Biochemist: This site on the ASP external chaperone of Aeromonas sobria mixes greasy strand residues with charged and polar ones. How can a nanobody cover the former without depriving the latter of hydrogen bonds?

The target is: QESVTMDGKQYSTIEVNGQTYLIPDNGSKKRVARSLDSKVPQQTLRRGDVLMQGAASPELTVSGTLLVEADDASAKALATRHGLNFKQSSGGIALLEAKPGTDLNAIATKLKSEGVNVQIELSGAEQQPK

The starting nanobody is: QVQLVETGGGLVQPGGSLRLSCTASGFTYPFYILNWVRQAPGKGLEWLSSITRSGGYTTYADSVKGRFTISRDNAKNTLYLQMNSLQPDDTAVYFCARSRFSSGGFSFTYWGQGTQVTVSS

Structure prediction before any mutation:
């Protein structure tokens, strides 16, 4: 459950927005720690991290933005309370930016526990049809 | 496959009311905004109202505020527009549309085929 094998390669996995993603080995300039010395699960999700829905799927990048269902006033209050930067809102959806290095899964979980509808934004997810 | 289908248009006298429906299917991503938009003869598109997927937040254009009410029924996957105090300049094709708001901006991603509303004596 922490890893899967595809095409003879083993991938670490992470849950984002309630769905399981693969962590690509080639998406990091730094080695991903896979040694026996690391007993801590790779649960941290940070701005710039790269994910895939499957081994043949296009890569997705964690943008660092959280999408929340809130009006302007509520979104600004959430941003202040959670150390996030309010970017903008439209139609009841607000964009809250996390600082670099912030664990986005941890913040999303905390917001969800407060009853907030939240999604972590992944760049490159889909293209609009013409 | 996302589909949006509008119904409930028709001919109504000035001061009358209509309720439009839009059946939506194929939605799996939770952060879509649903909208009503209209196009009067010879005019451009006019946004009227939005509601979040949860139904928790609604917004209205000033031109319809107080007369139109957007709502949805999540069990039926149906979006509604209740239109009261209709006047001849409300005559238009009414569309439901799904939009997305993200770091890349706001865009309408899917549209229905529209339903005609005609307000005339």
């Amino acid at each position: 459950q922490e890893s899967v094998t595809m095409d003879g390669k083993q991938y670490s996995t992470i849950e984002v927005n309630g769905q399981t993603y693969l962590i690509p080995d080639n998406g990091s300039k730094k080695r991903v720690a896979r040694s026996l010395d690391s007993k801590v699960p790779q649960q941290t999700l940070r701005r710039g991290d790269v994910l895939m829905q499957g081994a043949a799927s296009p890569e997705l990048t964690v943008s660092g933005t959280l999408l929340v269902e809130a009006d302007d006033a509520s979104a600004k209050a959430l941003a202040t309370r959670h150390g996030l930067n309010f970017k903008q809102s439209s139609g009841g959806i607000a964009l809250l930016e996390a600082k670099p290095g912030t664990d986005l899964n941890a913040i999303a979980t905390k917001l969800k526990s407060e009853g907030v509808n939240v999604q972590i934004e992944l760049s490159g997810a889909e293209q609009q049809p013409k | 496959q996302v589909q949006l289908v509008e119904t409930g248009g028709g001919l109504v006298q000035p001061g009358g009311s209509l309720r439009l429906s839009c059946t939506a299917s194929g939605f799996t991503y939770p952060f879509y905004i649903l909208n009503w938009v209209r196009q009067a003869p010879g005019k451009g598109l006019e946004w009227l109202s939005s509601i979040t997927r949860s139904g928790g937040y609604t917004t209205y254009a000033d031109s319809v505020k107080g007369r139109f009410t957007i709502s949805r029924d999540n069990a039926k996957n149906t979006l509604y527009l209740q239109m009261n105090s209709l006047q001849p300049d409300d005559t238009a094709v009414y569309f439901c549309a799904r939009s997305r708001f993200s770091s890349g901006g706001f865009s309408f991603t899917y549209w229905g085929q529209g339903t005609q509303v005609t307000v005339s004596s």

Structural biologist: Every structure and binding verdict here is computed, with nothing measured. Numbering is sequential along each chain, not an antibody scheme. Each variant is built on and compared with the incumbent, the best design so far.

Biochemist: If we make P30→G and T109→D in the binder, do we lose affinity?

Structural biologist: Yes, predicted affinity falls sharply, and no reliable pose emerges. P30 in CDR1 rests against target Q119, while T109 in CDR3 has no steady partner. Glycine loosens a backbone and aspartate adds charge, but their effects cannot be separated here.

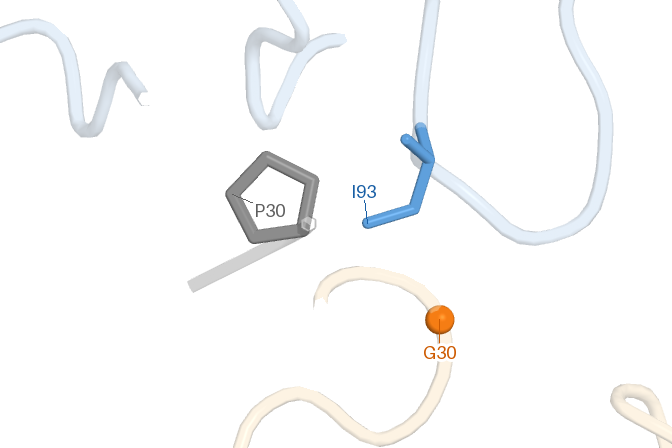
P30→G near target I93, with the old binder laid onto the new pose, the old side chain gray, the new one orange and target residues blue. Dashes in these pictures mark polar contacts in a single prediction; some don't hold up in repeat predictions, and the text doesn't count them.

Biochemist: Does the variant with T52→N and R100→Y retain, exceed or fall short of the incumbent's binding?

Structural biologist: It is predicted to fall far short, with no convincing placement. T52 in CDR2 hydrogen-bonds to target E69, and R100 in CDR3 forms a salt bridge with target E126. Replacing both may leave two carboxylates poorly partnered.

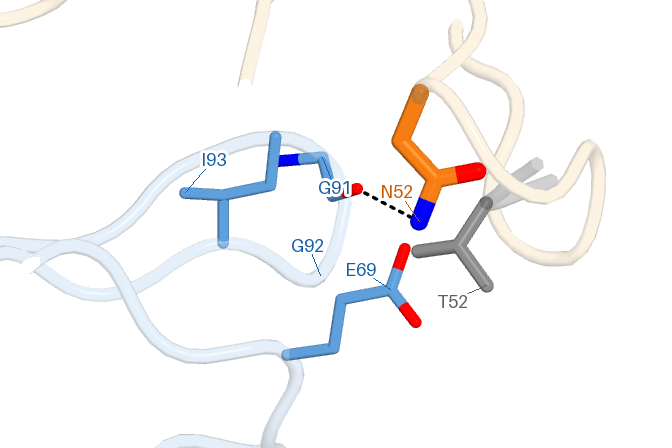
T52→N beside target E69, G91, G92 and I93.

Biochemist: Do T52→G and S107→E make the association less stable?

Structural biologist: Yes, the modelled association is less stable. Glycine lacks threonine's hydroxyl and methyl, losing the hydrogen bond to target E69 and the packing against G92 and I93, and the pose shifts. Binder position 107 has no steady contact either way, so position 52 is the likelier cause.

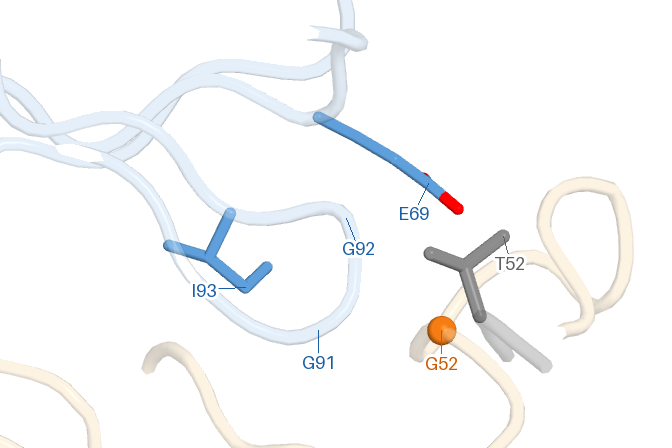
T52→G beside target E69, G91, G92 and I93.

Biochemist: Are F31→I and S102→T likely to make the binder stickier?

Structural biologist: Yes, it is predicted to be far stickier, and both edits carry forward. I31 in CDR1 covers the same target patch as phenylalanine, L67, V68, E69, I93 and N117 through Q119, and adds a backbone hydrogen bond to Q119. A smaller, branched side chain may let the loop settle closer. Binder residue 102 only grazes the target before and after, though it could contribute.

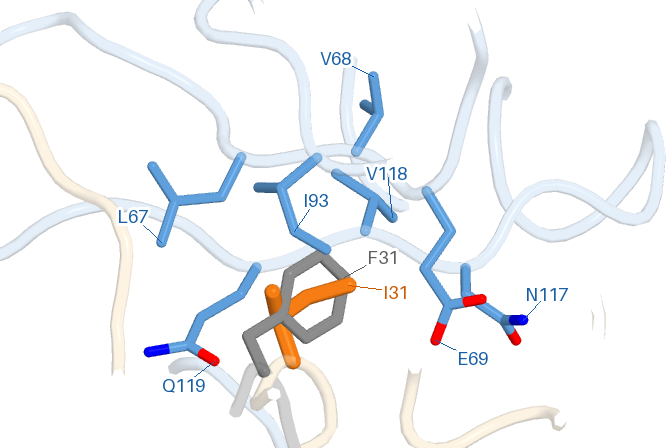
F31→I among target L67, V68, E69, I93 and N117 through Q119.

Biochemist: If we make F101→L, do we lose affinity?

Structural biologist: Yes, computed affinity falls steeply. F101 in CDR3 lies across target Q88, S89, S90, I93 and L95. Leucine reaches all of these, but the pose shifts and binder I31 loses target V68 and N117. Seating the smaller side chain may, in this background, pull CDR1 out of place.

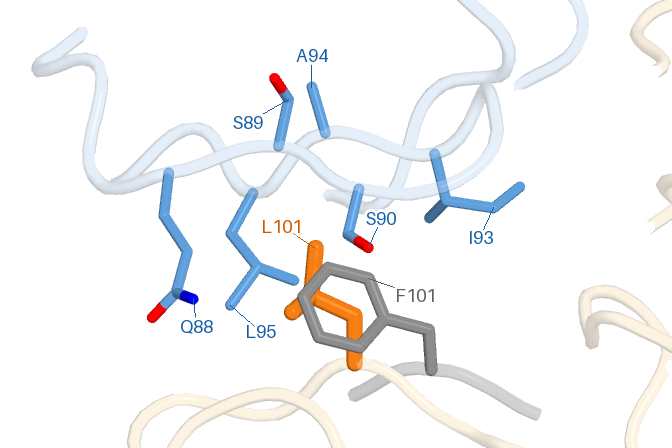
F101→L against target Q88 through S90 and I93 through L95.

Biochemist: Does S103→R retain, exceed or fall short of the incumbent's binding?

Structural biologist: It falls far short in the prediction, which finds no dependable pose. S103 in CDR3 hydrogen-bonds to target K87 and E121, and its backbone also bonds to E121. Arginine could in principle pair with that glutamate, but is probably too long and brings positive charge near the lysine.

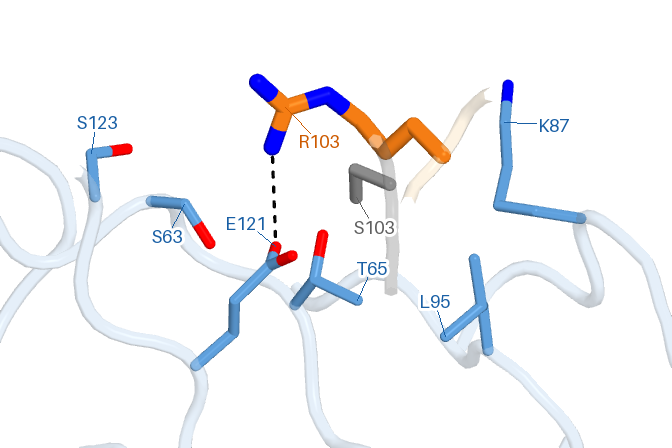
S103→R near target T65, K87, L95 and E121.

Biochemist: Do T52→Y and S103→M destabilize the association?

Structural biologist: Yes, it is predicted to be much less stable, without a trustworthy pose. Two small hydroxyl residues, serving target E69 on one side and K87 and E121 on the other, give way to bulky ones. Crowding or lost hydrogen bonds at either could account for it.

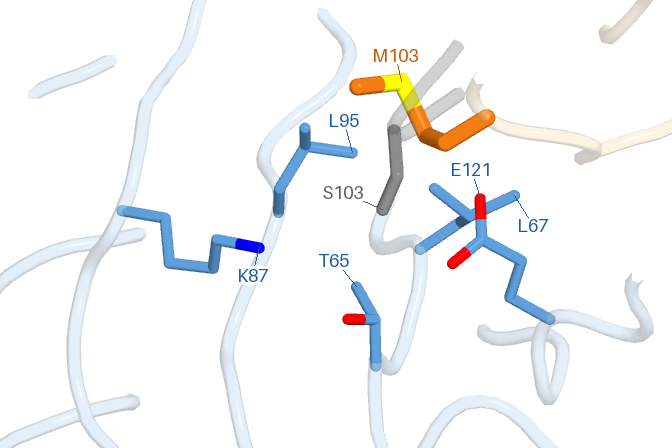
S103→M near target T65, L67, K87, L95 and E121.

Biochemist: Is I31→T likely to make the binder stickier?

Structural biologist: No, it is expected to be less sticky. Threonine keeps the backbone bond to target Q119 and adds another hydrogen bond there, but gives up V68, E69, N117 and V118. The extra bond apparently cannot repay the lost nonpolar coverage.

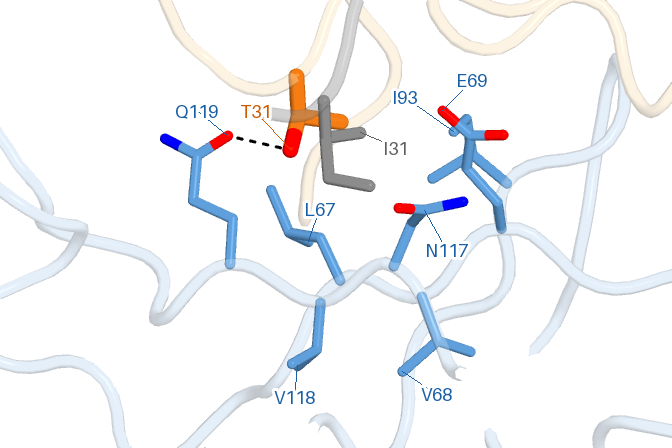
I31→T among target L67, V68, E69, I93 and N117 through Q119.

Biochemist: If we make F101→N, does affinity drop?

Structural biologist: Yes, predicted affinity drops a long way, and the binder's placement becomes uncertain. A short, polar amide is probably a poor cover for target I93 and L95, which the phenyl ring shields from water.

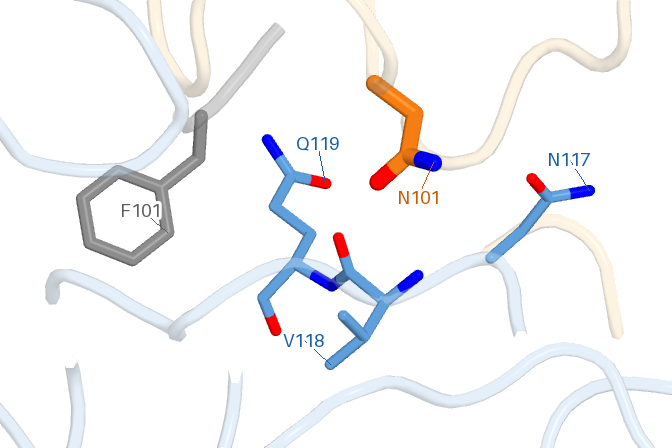
F101→N with target N117, V118 and Q119, the old binder laid onto the new pose.

Biochemist: Does I31→L with F101→L match, exceed or fall short of the incumbent?

Structural biologist: Its modelled binding falls short. L31 loses target V68, E69 and the backbone bond to Q119, while binder L101 loses target S90. Both positions stay hydrophobic, which suggests that shape matters as well as greasiness.

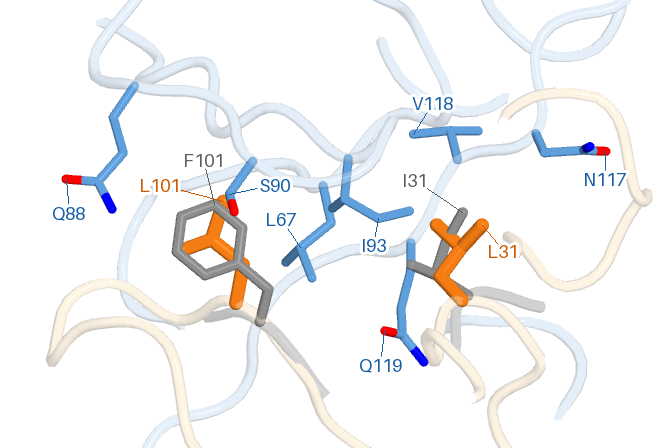
I31→L and F101→L with target L67, Q88, S90, I93 and N117 through Q119.

Biochemist: Does R98→T make the association less stable?

Structural biologist: No, computed stability is about the same, and the incumbent stays. R98 in CDR3 only brushes target Q128, and threonine has no steady contact, so there seems little to lose.

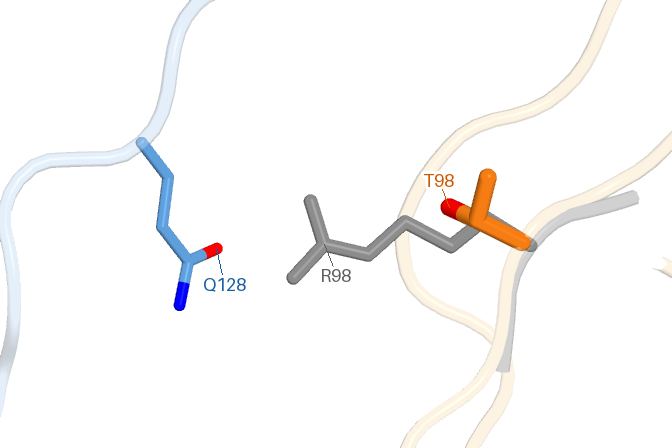
R98→T near target Q128.

Biochemist: Are T52→N and Y57→H likely to give a stickier binder?

Structural biologist: No, a far less sticky one is predicted. Asparagine loses threonine's hydrogen bond to target E69. Binder Y57 spans target E69, A70, D71 and G92, whereas histidine reaches only the last two. The pose shifts and binder S54 also lets go of E69, suggesting that these CDR2 contacts depend on one another.

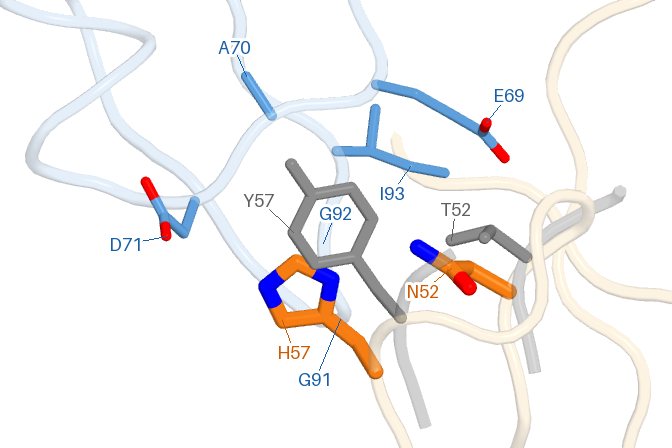
Y57→H and T52→N beside target E69 through D71 and G91 through I93.

Biochemist: If we make P30→E, do we lose affinity?

Structural biologist: Yes, predicted affinity falls slightly. Glutamate keeps contact with target Q119 and reaches P129, but the neighboring binder I31 comes off target L67 and V68. Contacts at the edge may be worth less than that central packing.

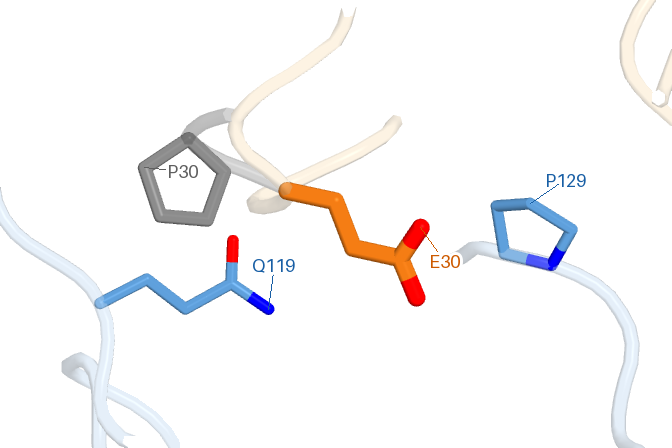
P30→E with target Q119 and P129, the old binder laid onto the new pose.

Biochemist: Does I31→L alone retain, exceed or fall short of the incumbent's binding?

Structural biologist: It is predicted to fall short. Leucine keeps most of the patch but loses target E69 and the backbone bond to Q119, and binder R53 and S54 lose their backbone bonds to E69. Leucine and isoleucine are isomers, so branching next to the backbone seems to fit better here.

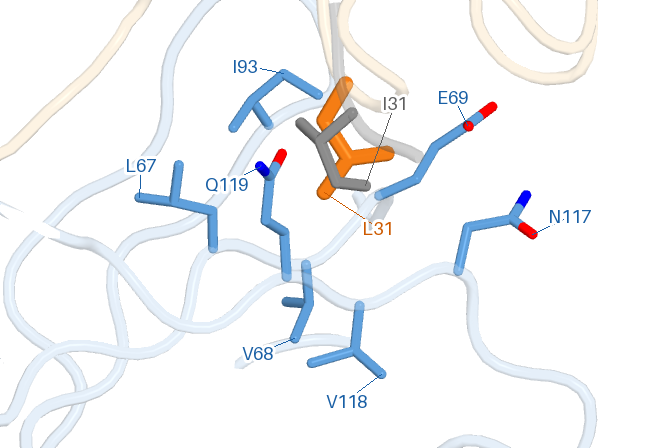
I31→L among target L67, V68, E69, I93 and N117 through Q119.

Biochemist: Does I31→L with I33→Y make the association less stable?

Structural biologist: Yes, it is less stable as modelled. I33 in CDR1 touches only target I93; tyrosine adds S90 and G91, with a hydrogen bond to the S90 backbone. Binder L31, however, loses target E69 and I93. Since I31→L is unfavorable alone, the tyrosine need not be at fault.

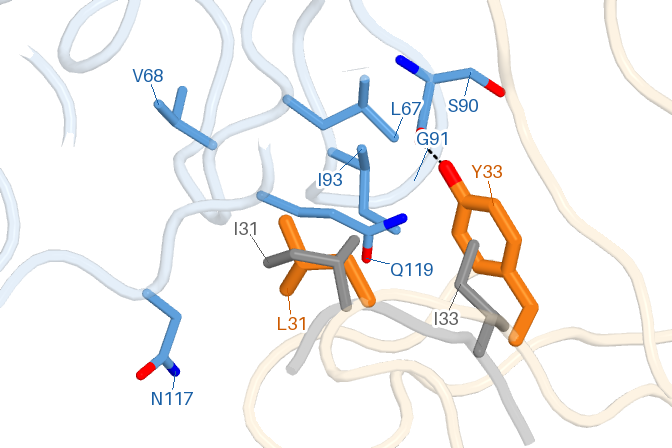
I31→L and I33→Y with target L67, V68, S90, G91, I93, N117 and Q119.

Biochemist: Are I33→F and G56→K likely to make the binder stickier?

Structural biologist: Yes, it is predicted to be stickier, and this becomes the incumbent. F33 keeps target I93 and extends to G91, where the absence of a side chain may let a ring lie close. In CDR2, K56 just grazes target E69, where glycine has no steady contact, and may add some electrostatic attraction. Binder Y57 also gains a hydrogen bond to the target D71 backbone. Either edit could be responsible.

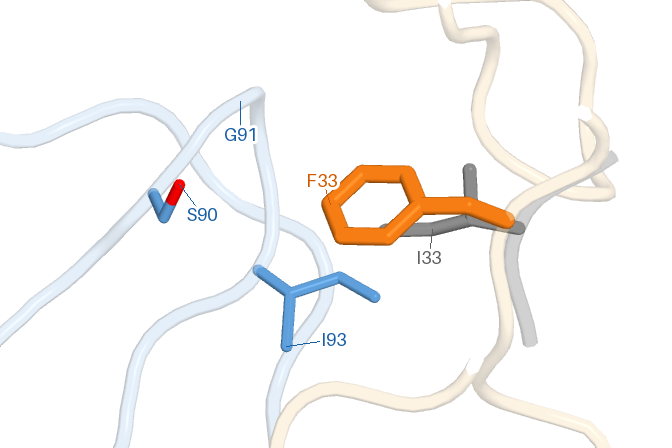
I33→F beside target S90, G91 and I93.

Biochemist: If we make Y29→T and T102→Y, do we lose affinity?

Structural biologist: No, predicted affinity is roughly kept, though the edits are not adopted. T29 gives up tyrosine's contacts with target E126 and scarcely reaches Q119. Binder residue 102 skims target L95 and E121 with either side chain. Both positions look peripheral.

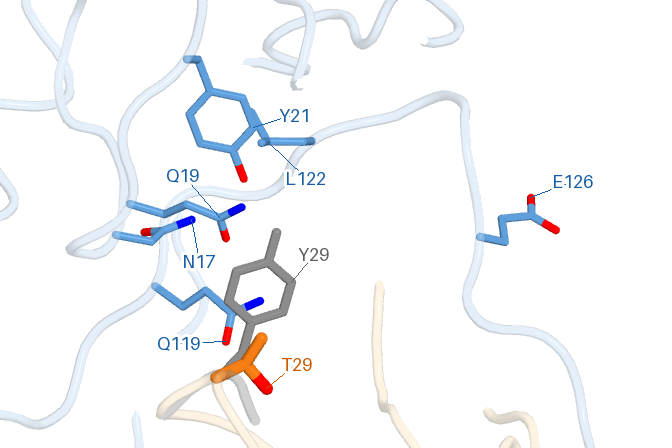
Y29→T near target N17, Q19, Y21, Q119, L122 and E126.

Biochemist: Does Y29→Q with F101→L retain, exceed or fall short of the incumbent's binding?

Structural biologist: It retains about the same computed binding, so the incumbent stands. Q29 trades target E126 for a hydrogen bond to Q119, while binder L101 holds only target I93 and L95. The contacts do not explain why leucine is tolerated now; the glutamine or the changed background may compensate.

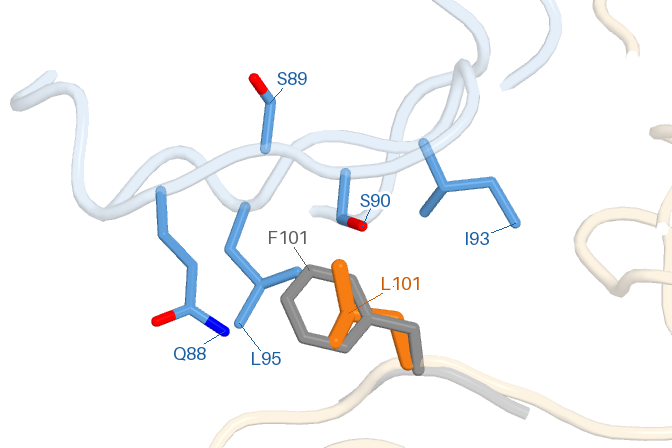
F101→L against target Q88, S89, S90, I93 and L95.

Biochemist: Does P30→G alone make the association less stable?

Structural biologist: No, it is predicted to become slightly more stable, and the edit is kept. Glycine has less contact with target Q119 than proline, and binder Y29 loses target Q119 and E126, so contacts offer no explanation. A more flexible loop may help. The earlier result for this edit presumably reflects T109→D or the different background.

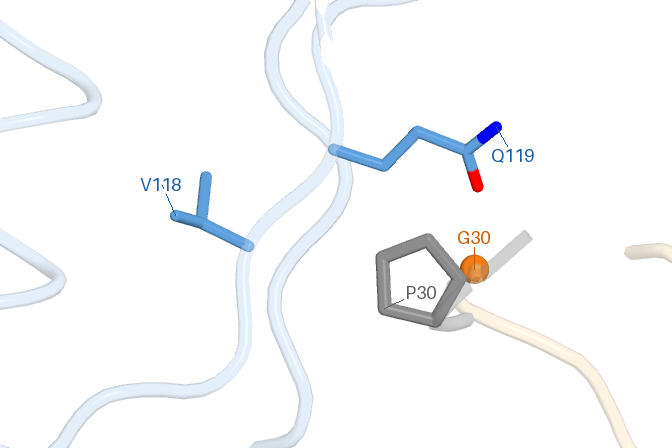
P30→G beside target V118 and Q119.

Biochemist: Which design is best overall?

Structural biologist: That last variant, carrying P30→G, F31→I, I33→F, G56→K and S102→T. Its interface is confidently modelled, and it is predicted to bind far better than the start.

Its sequence is: QVQLVETGGGLVQPGGSLRLSCTASGFTYGIYFLNWVRQAPGKGLEWLSSITRSGKYTTYADSVKGRFTISRDNAKNTLYLQMNSLQPDDTAVYFCARSRFTSGGFSFTYWGQGTQVTVSS

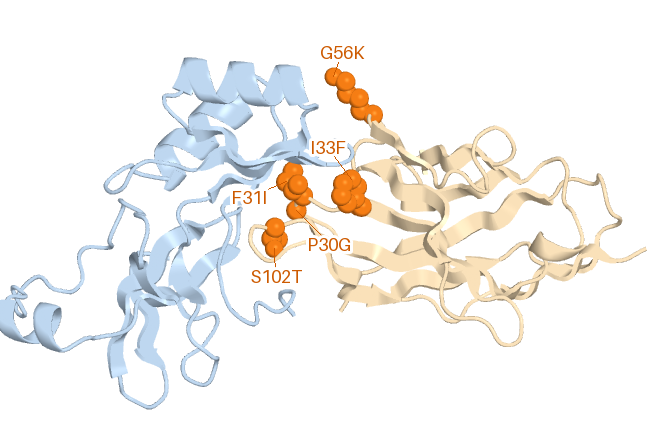
The final complex, with the target pale blue, the binder pale orange and side chains that differ from the start as orange spheres.

Biochemist: So what does this target want from a binder?

Structural biologist: The predictions favor well-shaped hydrophobic cover over target L67, I93 and L95. On the binder, that means isoleucine at 31 and phenylalanine at 101, where leucine is tolerated in only one setting. Phenylalanine at 33 is favored too, at least alongside K56.

Around that core, they favor small hydroxyl residues: binder T52 and S54 for target E69, and binder S103 for target T65, K87 and E121. Binder Y57 adds a ring against the target loops at D71 and G92, while binder positions 29, 98 and 102 appear permissive.

They argue against leucine or threonine at 31, a small polar residue at 101, bulk at 103, and replacing T52, although that residue is only ever changed together with another.